A nanobody against a histidine triad protein from Eubacteriales

The starting design was a 114-residue nanobody (VHH) that sat against helices, strands and loops of a Eubacteriales histidine triad protein, using all three CDR loops and part of its framework. All structures and outcomes here were computed rather than measured, so experiments might tell a different story.

Target sequence: MGCMYCEENENLALLMAPICELPSSRVYLFRNQAYRGRCVVAARNHAEELYELSDEELQGFMQDVKRVCRAVAGTVHPEKINLGLYGDTCKHVHWHIVPKQKDGPDFGGVFQMQPQPQVLLSDAEFETLIEQIREKL

Starting design: DVQLQESGGGLVQAGGSLRLSCAASGSISSLLELGWWRQAPGKEREFVARIMISGPPRLADSVKGRFTISIDSAENTLALQMNRLKPEDTAVYYCFAWGVKQYWGQGTQVTVSS

Computed backbone of the complex, before any changes:
């Protein structure tokens, strides 16, 4: 299988939709909104480990993550944002940006990669959330 | 719903040029990414070029320096200018759009003869 982030294939489209492209990354909104505002920030170029990025690429990538965290915080007003970098299934380096609410799922614990039950927004609601986040980037 | 219609394909000799166009209609205000993909016989579909509505274009390494992607927002069209064409560029070229959902055109054949 090819890299879903590089190919922007059907597997990626089932999980998320684009918000914008930043200088060092592409930003997506995760479709399962159990953690409202959950985004993915994927490195612009294919790299399979964080340490494969040059120092310049890494600096830009983490600045993009900071921007997305700020935009998400200003949109959904979380108690805390959790960050996760995994990649066991898809090696292309990407951060999960996971807003946590005090009365929401898994506060105080580790966020789930595939939280249940799924929270799927309507197309209109999903589009609105994308726009709200993009406006603050 | 978004509808995409490609045009501009055809037969060209190696070293020549073609300009592909893609007209978008329907609920296009929600689209965030536009692009071109291609598929040669017996191969998987591969990325050629993309552009976010307000971002810089990105091209595949195999076409960088030869192809240019652009948007004409007044005409709601996406264009791919293909210069210095090679036989390995022979493929069906698909217009692609992505907002909440992905949309694909029906494709236009580009054939580059040696």
């Amino acid at each position: 299988m090819g890299c879903m982030y590089c190919e922007e294939n059907e597997n990626l489209a089932l999980l998320m939709a684009p918000i914008c492209e930043l200088p060092s990354s592409r930003v997506y909104l995760f479709r399962n909104q159990a953690y409202r505002g959950r985004c993915v920030v994927a490195a612009r170029n294919h790299a399979e480990e964080l340490y494969e990025l040059s120092d310049e690429e890494l600096q830009g990538f983490m600045q993009d993550v900071k921007r997305v965290c700020r935009a998400v915080a200003g949109t959904v007003h979380p108690e805390k944002i959790n960050l996760g970098l995994y990649g066991d299934t898809c090696k292309h380096v990407h951060w999960h940006i996971v807003p946590k609410q005090k009365d929401g799922p898994d506060f105080g614990g580790v966020f789930q990669m595939q939280p249940q039950p799924q929270v799927l927004l309507s197309d209109a609601e999903f589009e609105t959330l994308i726009e709200q986040i993009r406006e603050k980037l | 719903d978004v509808q995409l219609q490609e045009s501009g394909g055809g037969l060209v000799q190696a070293g020549g040029s073609l300009r592909l166009s893609c007209a978008a209609s329907g609920s296009i205000s929600s689209l965030l990414e536009l692009g071109w993909w291609r598929q040669a016989p017996g191969k998987e579909r591969e990325f050629v070029a993309r552009i976010m509505i307000s971002g810089p274009p990105r091209l595949a390494d195999s076409v960088k320096g030869r192809f240019t992607i652009s948007i004409d927002s007044a005409e709601n069209t996406l264009a791919l200018q293909m210069n210095r064409l090679k036989p390995e560029d022979t493929a069906v070229y698909y217009c692609f759009a992505w907002g909440v959902k992905q949309y694909w055109g029906q494709g236009t054949q580009v054939t580059v003869s040696s």

Numbering is sequential along each chain and follows no antibody scheme. In the binder's CDR3, W98 lay against target E8, L12, A13, A17, P18 and Y28, while V100 met the target helix bearing F126 and E127. CDR1 touched target P18 through L32, and CDR2 set R50, M52 and R58 against target C20, E21, R26 and R44.

The first mutant swapped E to Y at position 33, in CDR1, where the glutamate sat near the like charge of target E8. Predicted binding was weaker, and the starting design remained the incumbent, the best so far. Y33 rested on target P18, but binder R50 no longer packed against target R26, a loss that may have outweighed any relief from repulsion.

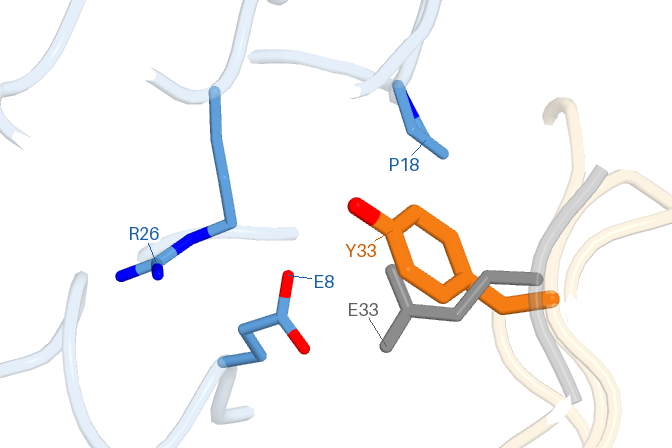
E to Y at position 33, with the old side chain gray, the new one orange, and target E8, P18 and R26 blue. Only one of the repeated predictions is pictured each time, with dashes for its possible hydrogen bonds; the description keeps to bonds found in a majority of the models.

Next came V to L at position 100. The valine touched target F126 and E127, and its backbone hydrogen-bonded to target R31. Predicted binding was stronger, and this mutant became the incumbent. L100 kept those contacts and reached target D123, suggesting that the longer side chain fitted the helix surface more fully. Elsewhere, binder R50 gained a salt bridge to target E8 and binder M52 met target E21, while binder S30 left target E127.

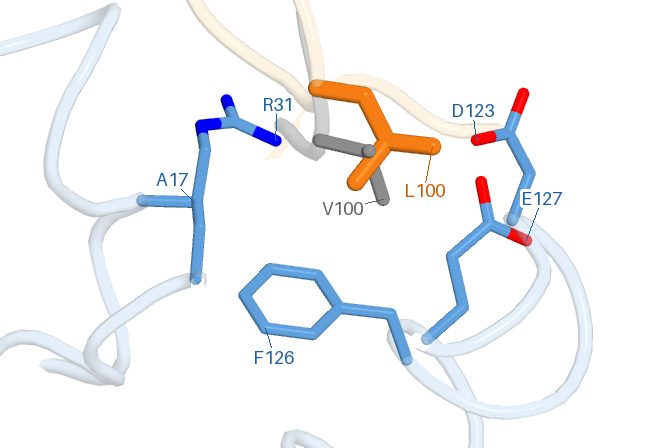
V to L at position 100, with target R31, D123, F126 and E127.

Swapping E to P at position 33 replaced a glutamate that, in the incumbent, formed a salt bridge with target R26 while still lying near target E8. The result was much weaker predicted binding. P33 touched target P18, but binder L32 lost target P18 and I130, and binder M52 lost target C20. Besides removing the charge, proline probably distorted the local backbone.

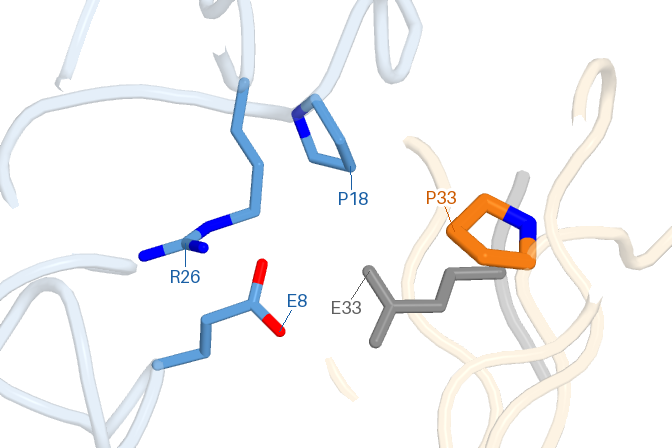
E to P at position 33, with target E8, P18 and R26.

The neighbouring leucine, which lay against target P18 and I130, was changed from L to F at position 32. Predicted binding was about the same, so the leucine stayed. F32 kept these partners and added target R134, apparently fitting without profiting from its extra bulk.

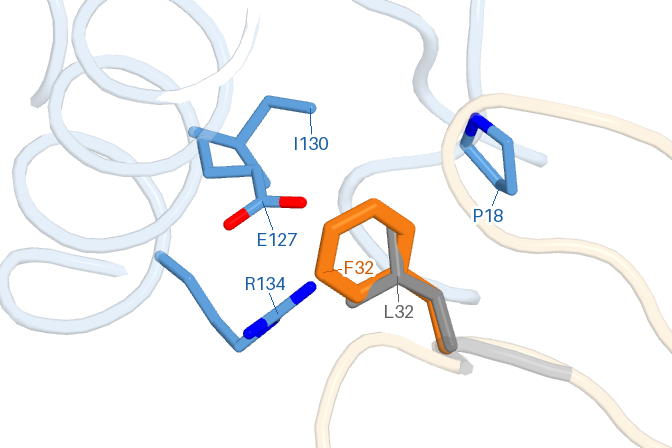
L to F at position 32, with target P18, I130 and R134.

At the base of CDR3, F to V at position 96 replaced a ring that only grazed target E8. This mutant was predicted to bind more weakly. V96 made no lasting target contact, and binder W37 came away from target E8. The phenylalanine may have supported nearby binder side chains that did touch the target.

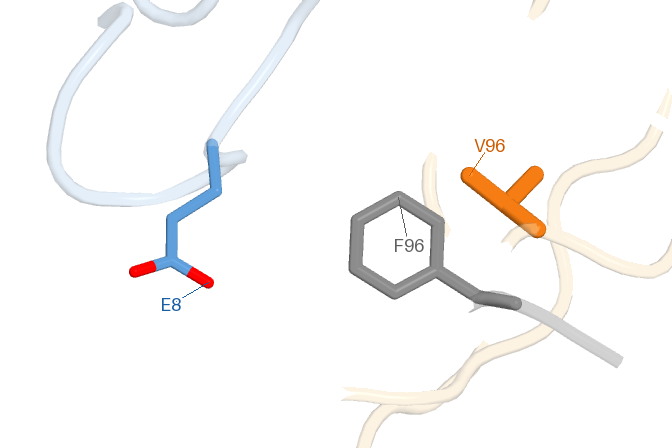
F to V at position 96, with target E8.

The same ring, with its marginal contact to target E8, was then swapped from F to N at position 96. Predicted binding was far weaker than the incumbent's. N96 had no stable partner on the target, binder L32 lost target I130, and binder R50 lost its salt bridge to target E21. If the site needed hydrophobic bulk, a polar amide would have supplied even less than valine.

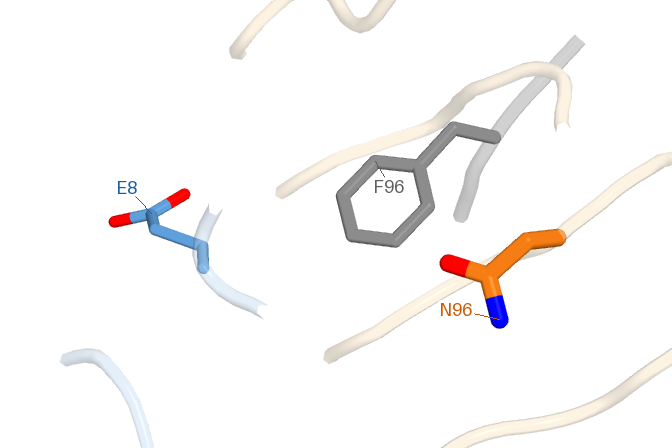
F to N at position 96, with target E8.

Another mutant carried L to R at position 100, where leucine leaned on target D123, F126 and E127 and bonded through its backbone to target R31. Binding was predicted to be much weaker. The binder could not be placed reliably, leaving no new contacts to interpret. Despite the acids nearby, this site may have preferred a compact hydrophobic group to a long, charged one.

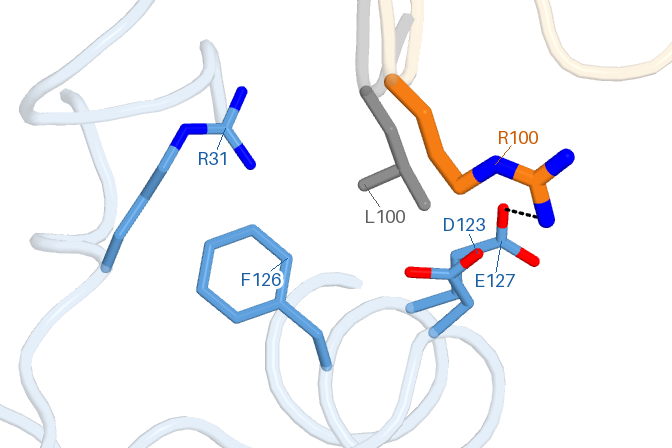
L to R at position 100, with target R31, D123, F126 and E127.

Swapping L to F at position 100 exchanged that same helix-facing leucine for an aromatic residue. Predicted binding weakened sharply. F100 retained the backbone bond to target R31 and touched target D123 and F126, but lost target E127. Hydrophobicity alone seemed insufficient, with the rigid ring probably fitting less well than a branched chain.

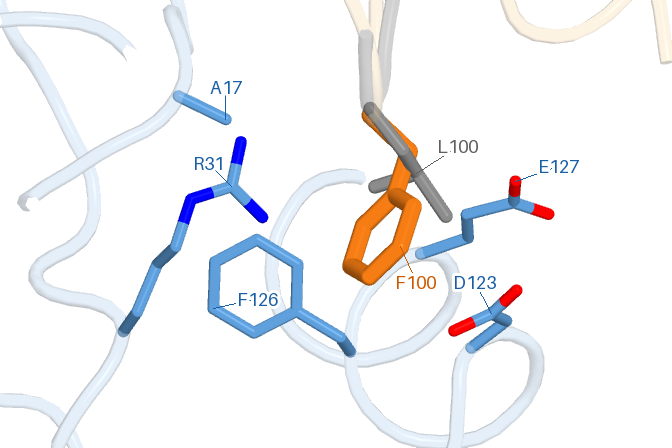
L to F at position 100, with target R31, D123, F126 and E127.

With E to K at position 33, the charge was reversed on the residue lying near target E8 and paired with target R26. The mutant showed weaker predicted binding. K33 formed salt bridges to target E8 and E21, but the pairing with target R26 disappeared, as did binder R58's bridge to target E21. The lysine probably competed within an existing network of charges instead of adding to it.

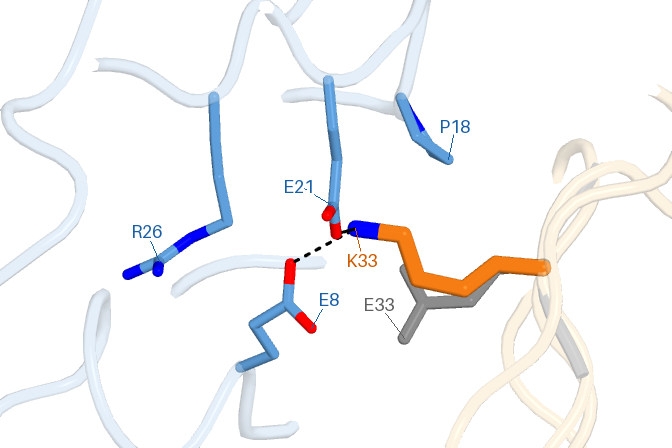
E to K at position 33, with target E8, E21 and R26.

In CDR2, R to Y at position 50 replaced an arginine that bridged to target E8 and E21 and lay against the like-charged target R26. Predicted binding was essentially unchanged, and the arginine was kept. Y50 hydrogen-bonded to target E21 and R26, which, together with reduced repulsion, may have offset the lost salt bridges.

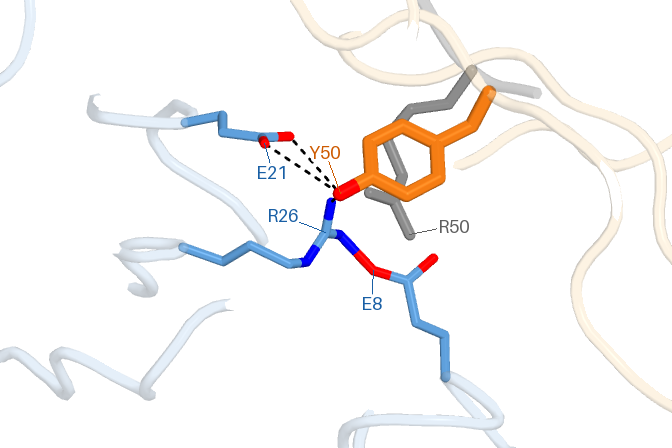
R to Y at position 50, with target E8, E21 and R26.

The CDR3 swap of G to E at position 99 added a side chain where glycine had just brushed target A17 and P18. Much weaker predicted binding followed. E99 sat near the like charge of target E127, and binder L32 lost target P18. Repulsion was a likely cause, though the loop may also have needed glycine's small size or flexibility.

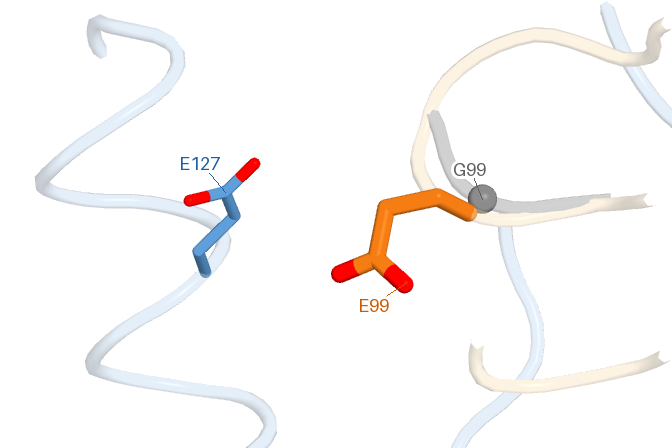
G to E at position 99, with target E127.

Changing S to A at position 54 removed the hydroxyl from a CDR2 residue touching target R134. It made no clear difference to predicted binding and was not carried forward. A54 had no persistent target contact, so the serine's contact probably contributed little.

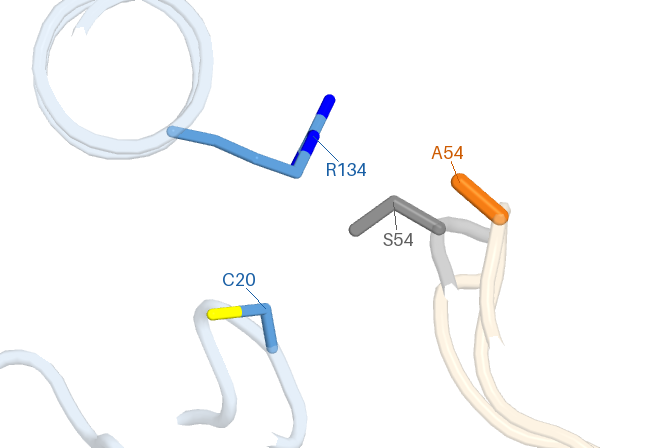
S to A at position 54, with target C20 and R134.

The next swap was R to Y at position 58. The arginine formed a salt bridge with target E21 and a hydrogen bond with target N45, and lay against the positively charged target R44. Predicted binding came out stronger, making this mutant, which also carried L100, the incumbent. Y58 packed against target E21 and R44 and hydrogen-bonded to the latter. Trading repulsion for a hydrogen bond plausibly outweighed the losses, which included binder R50's bridge to target E8.

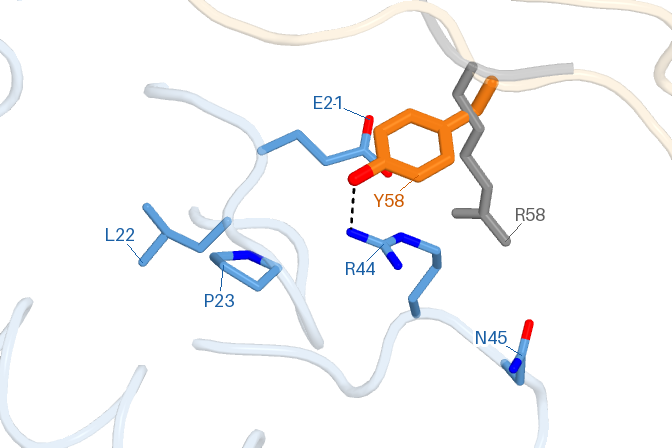
R to Y at position 58, with target E21, R44 and N45.

Nearby, P to S at position 56 altered a residue with no consistent target contact. Predicted binding was far weaker. S56 only skimmed target E21, and binder Y58 lost its hydrogen bond to target R44. Proline's restricted backbone may have held CDR2 in a shape that presented its other side chains well.

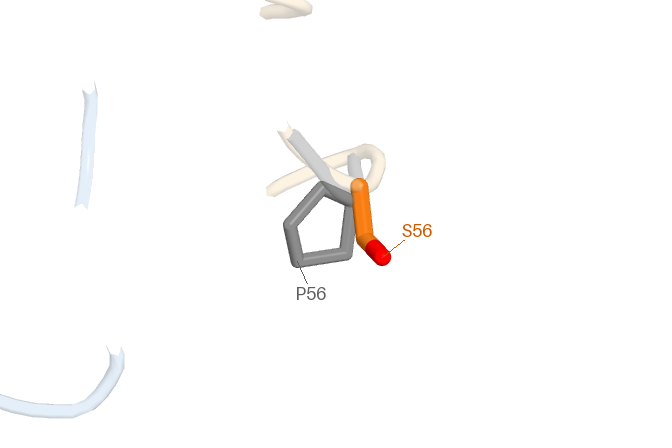
P to S at position 56, with no target residue close enough to be drawn.

In CDR3, Q to L at position 102 replaced a glutamine that hydrogen-bonded to the backbone of target E8 and touched target A13. The swap greatly weakened predicted binding. L102 met target E10 and A13, and binder R45 gained a salt bridge to target E10. These contacts apparently could not replace the hydrogen bond, which leucine's side chain had no way to make.

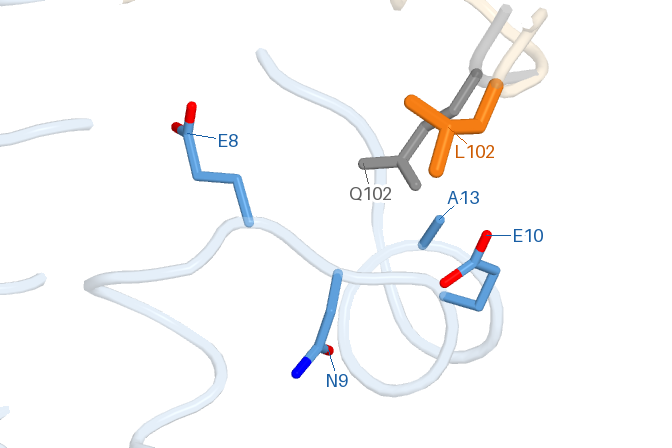
Q to L at position 102, with target E8, E10 and A13.

Swapping M to S at position 52 shortened a side chain that stretched across target P18, C20 and E21. Binding was predicted to be far weaker. S52 hydrogen-bonded to target E21, but the binder shifted, and its W37 left target E7 and E8. Methionine's nonpolar reach had probably helped fix the binder's position.

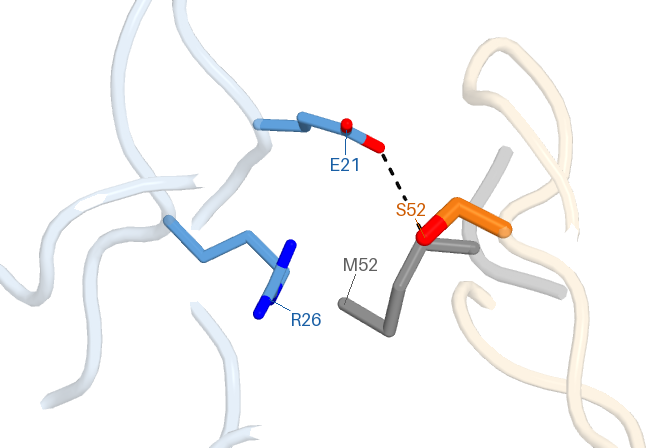
M to S at position 52, with the old binder laid onto the new pose beside target E21 and R26.

The swap of W to F at position 98 reduced the ring system that, in the incumbent, lay against target E8, L12, A13, P18 and Y28. Predicted binding became much weaker. F98 touched target E8, A13, A17 and P18 but missed L12 and Y28, and binder Y58 lost its packing on target E21 and its bond to target R44. The smaller ring seemed unable to span this largely hydrophobic patch.

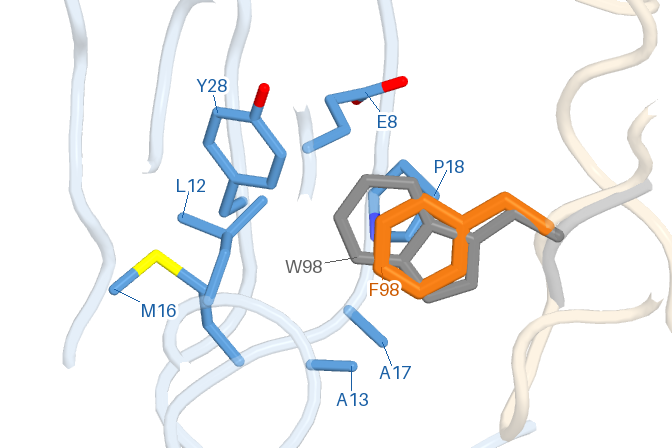
W to F at position 98, with target E8, L12, A13, A17, P18 and Y28.

Changing R to K at position 50 preserved the charge of a residue then bridged to target E21, resting on target R26 and close to target R44. Predicted binding was weaker. K50 bridged to target E8 and E21 but no longer packed against target R26, and binder W37 lost target E8. Since tyrosine had been tolerated earlier, a broad, flat group engaging target R26 may have mattered more than charge.

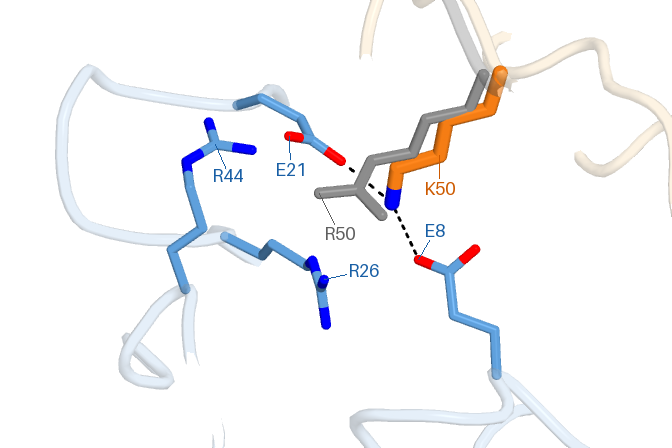
R to K at position 50, with target E8, E21, R26 and R44.

The best design overall carried V to L at position 100 and R to Y at position 58. Its predicted binding was much stronger than the starting design's, although confidence in the modelled interface was only moderate.

Final design: DVQLQESGGGLVQAGGSLRLSCAASGSISSLLELGWWRQAPGKEREFVARIMISGPPYLADSVKGRFTISIDSAENTLALQMNRLKPEDTAVYYCFAWGLKQYWGQGTQVTVSS

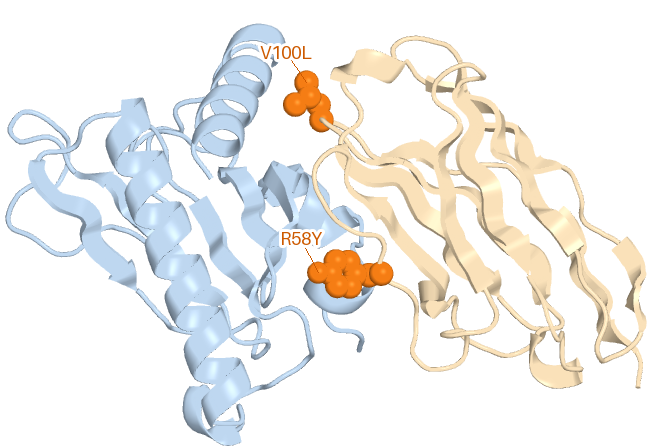
The whole final complex, with the target pale blue, the binder pale orange, and the changed side chains L100 and Y58 as orange spheres.

Against this target, the predictions favored an interface carried by CDR3 and CDR2. In CDR3, that meant tryptophan at 98 to reach target L12 and Y28, a medium-sized aliphatic side chain at 100 against target D123, F126 and E127, and a hydrogen-bonding glutamine at 102. In CDR2, they favored a long nonpolar side chain at 52, a neutral tyrosine at 58 beside target R44, and arginine or tyrosine at 50. They also favored keeping binder E33 opposite target R26, along with binder P56, F96 and G99, which hardly touched the target, while positions 32 and 54 tolerated the swaps tried. The changes to avoid were smaller side chains at 52, 96 or 98, arginine or phenylalanine at 100, an acid at 99, and lysine at 33 or 50, whose new salt bridges came with weaker predicted binding.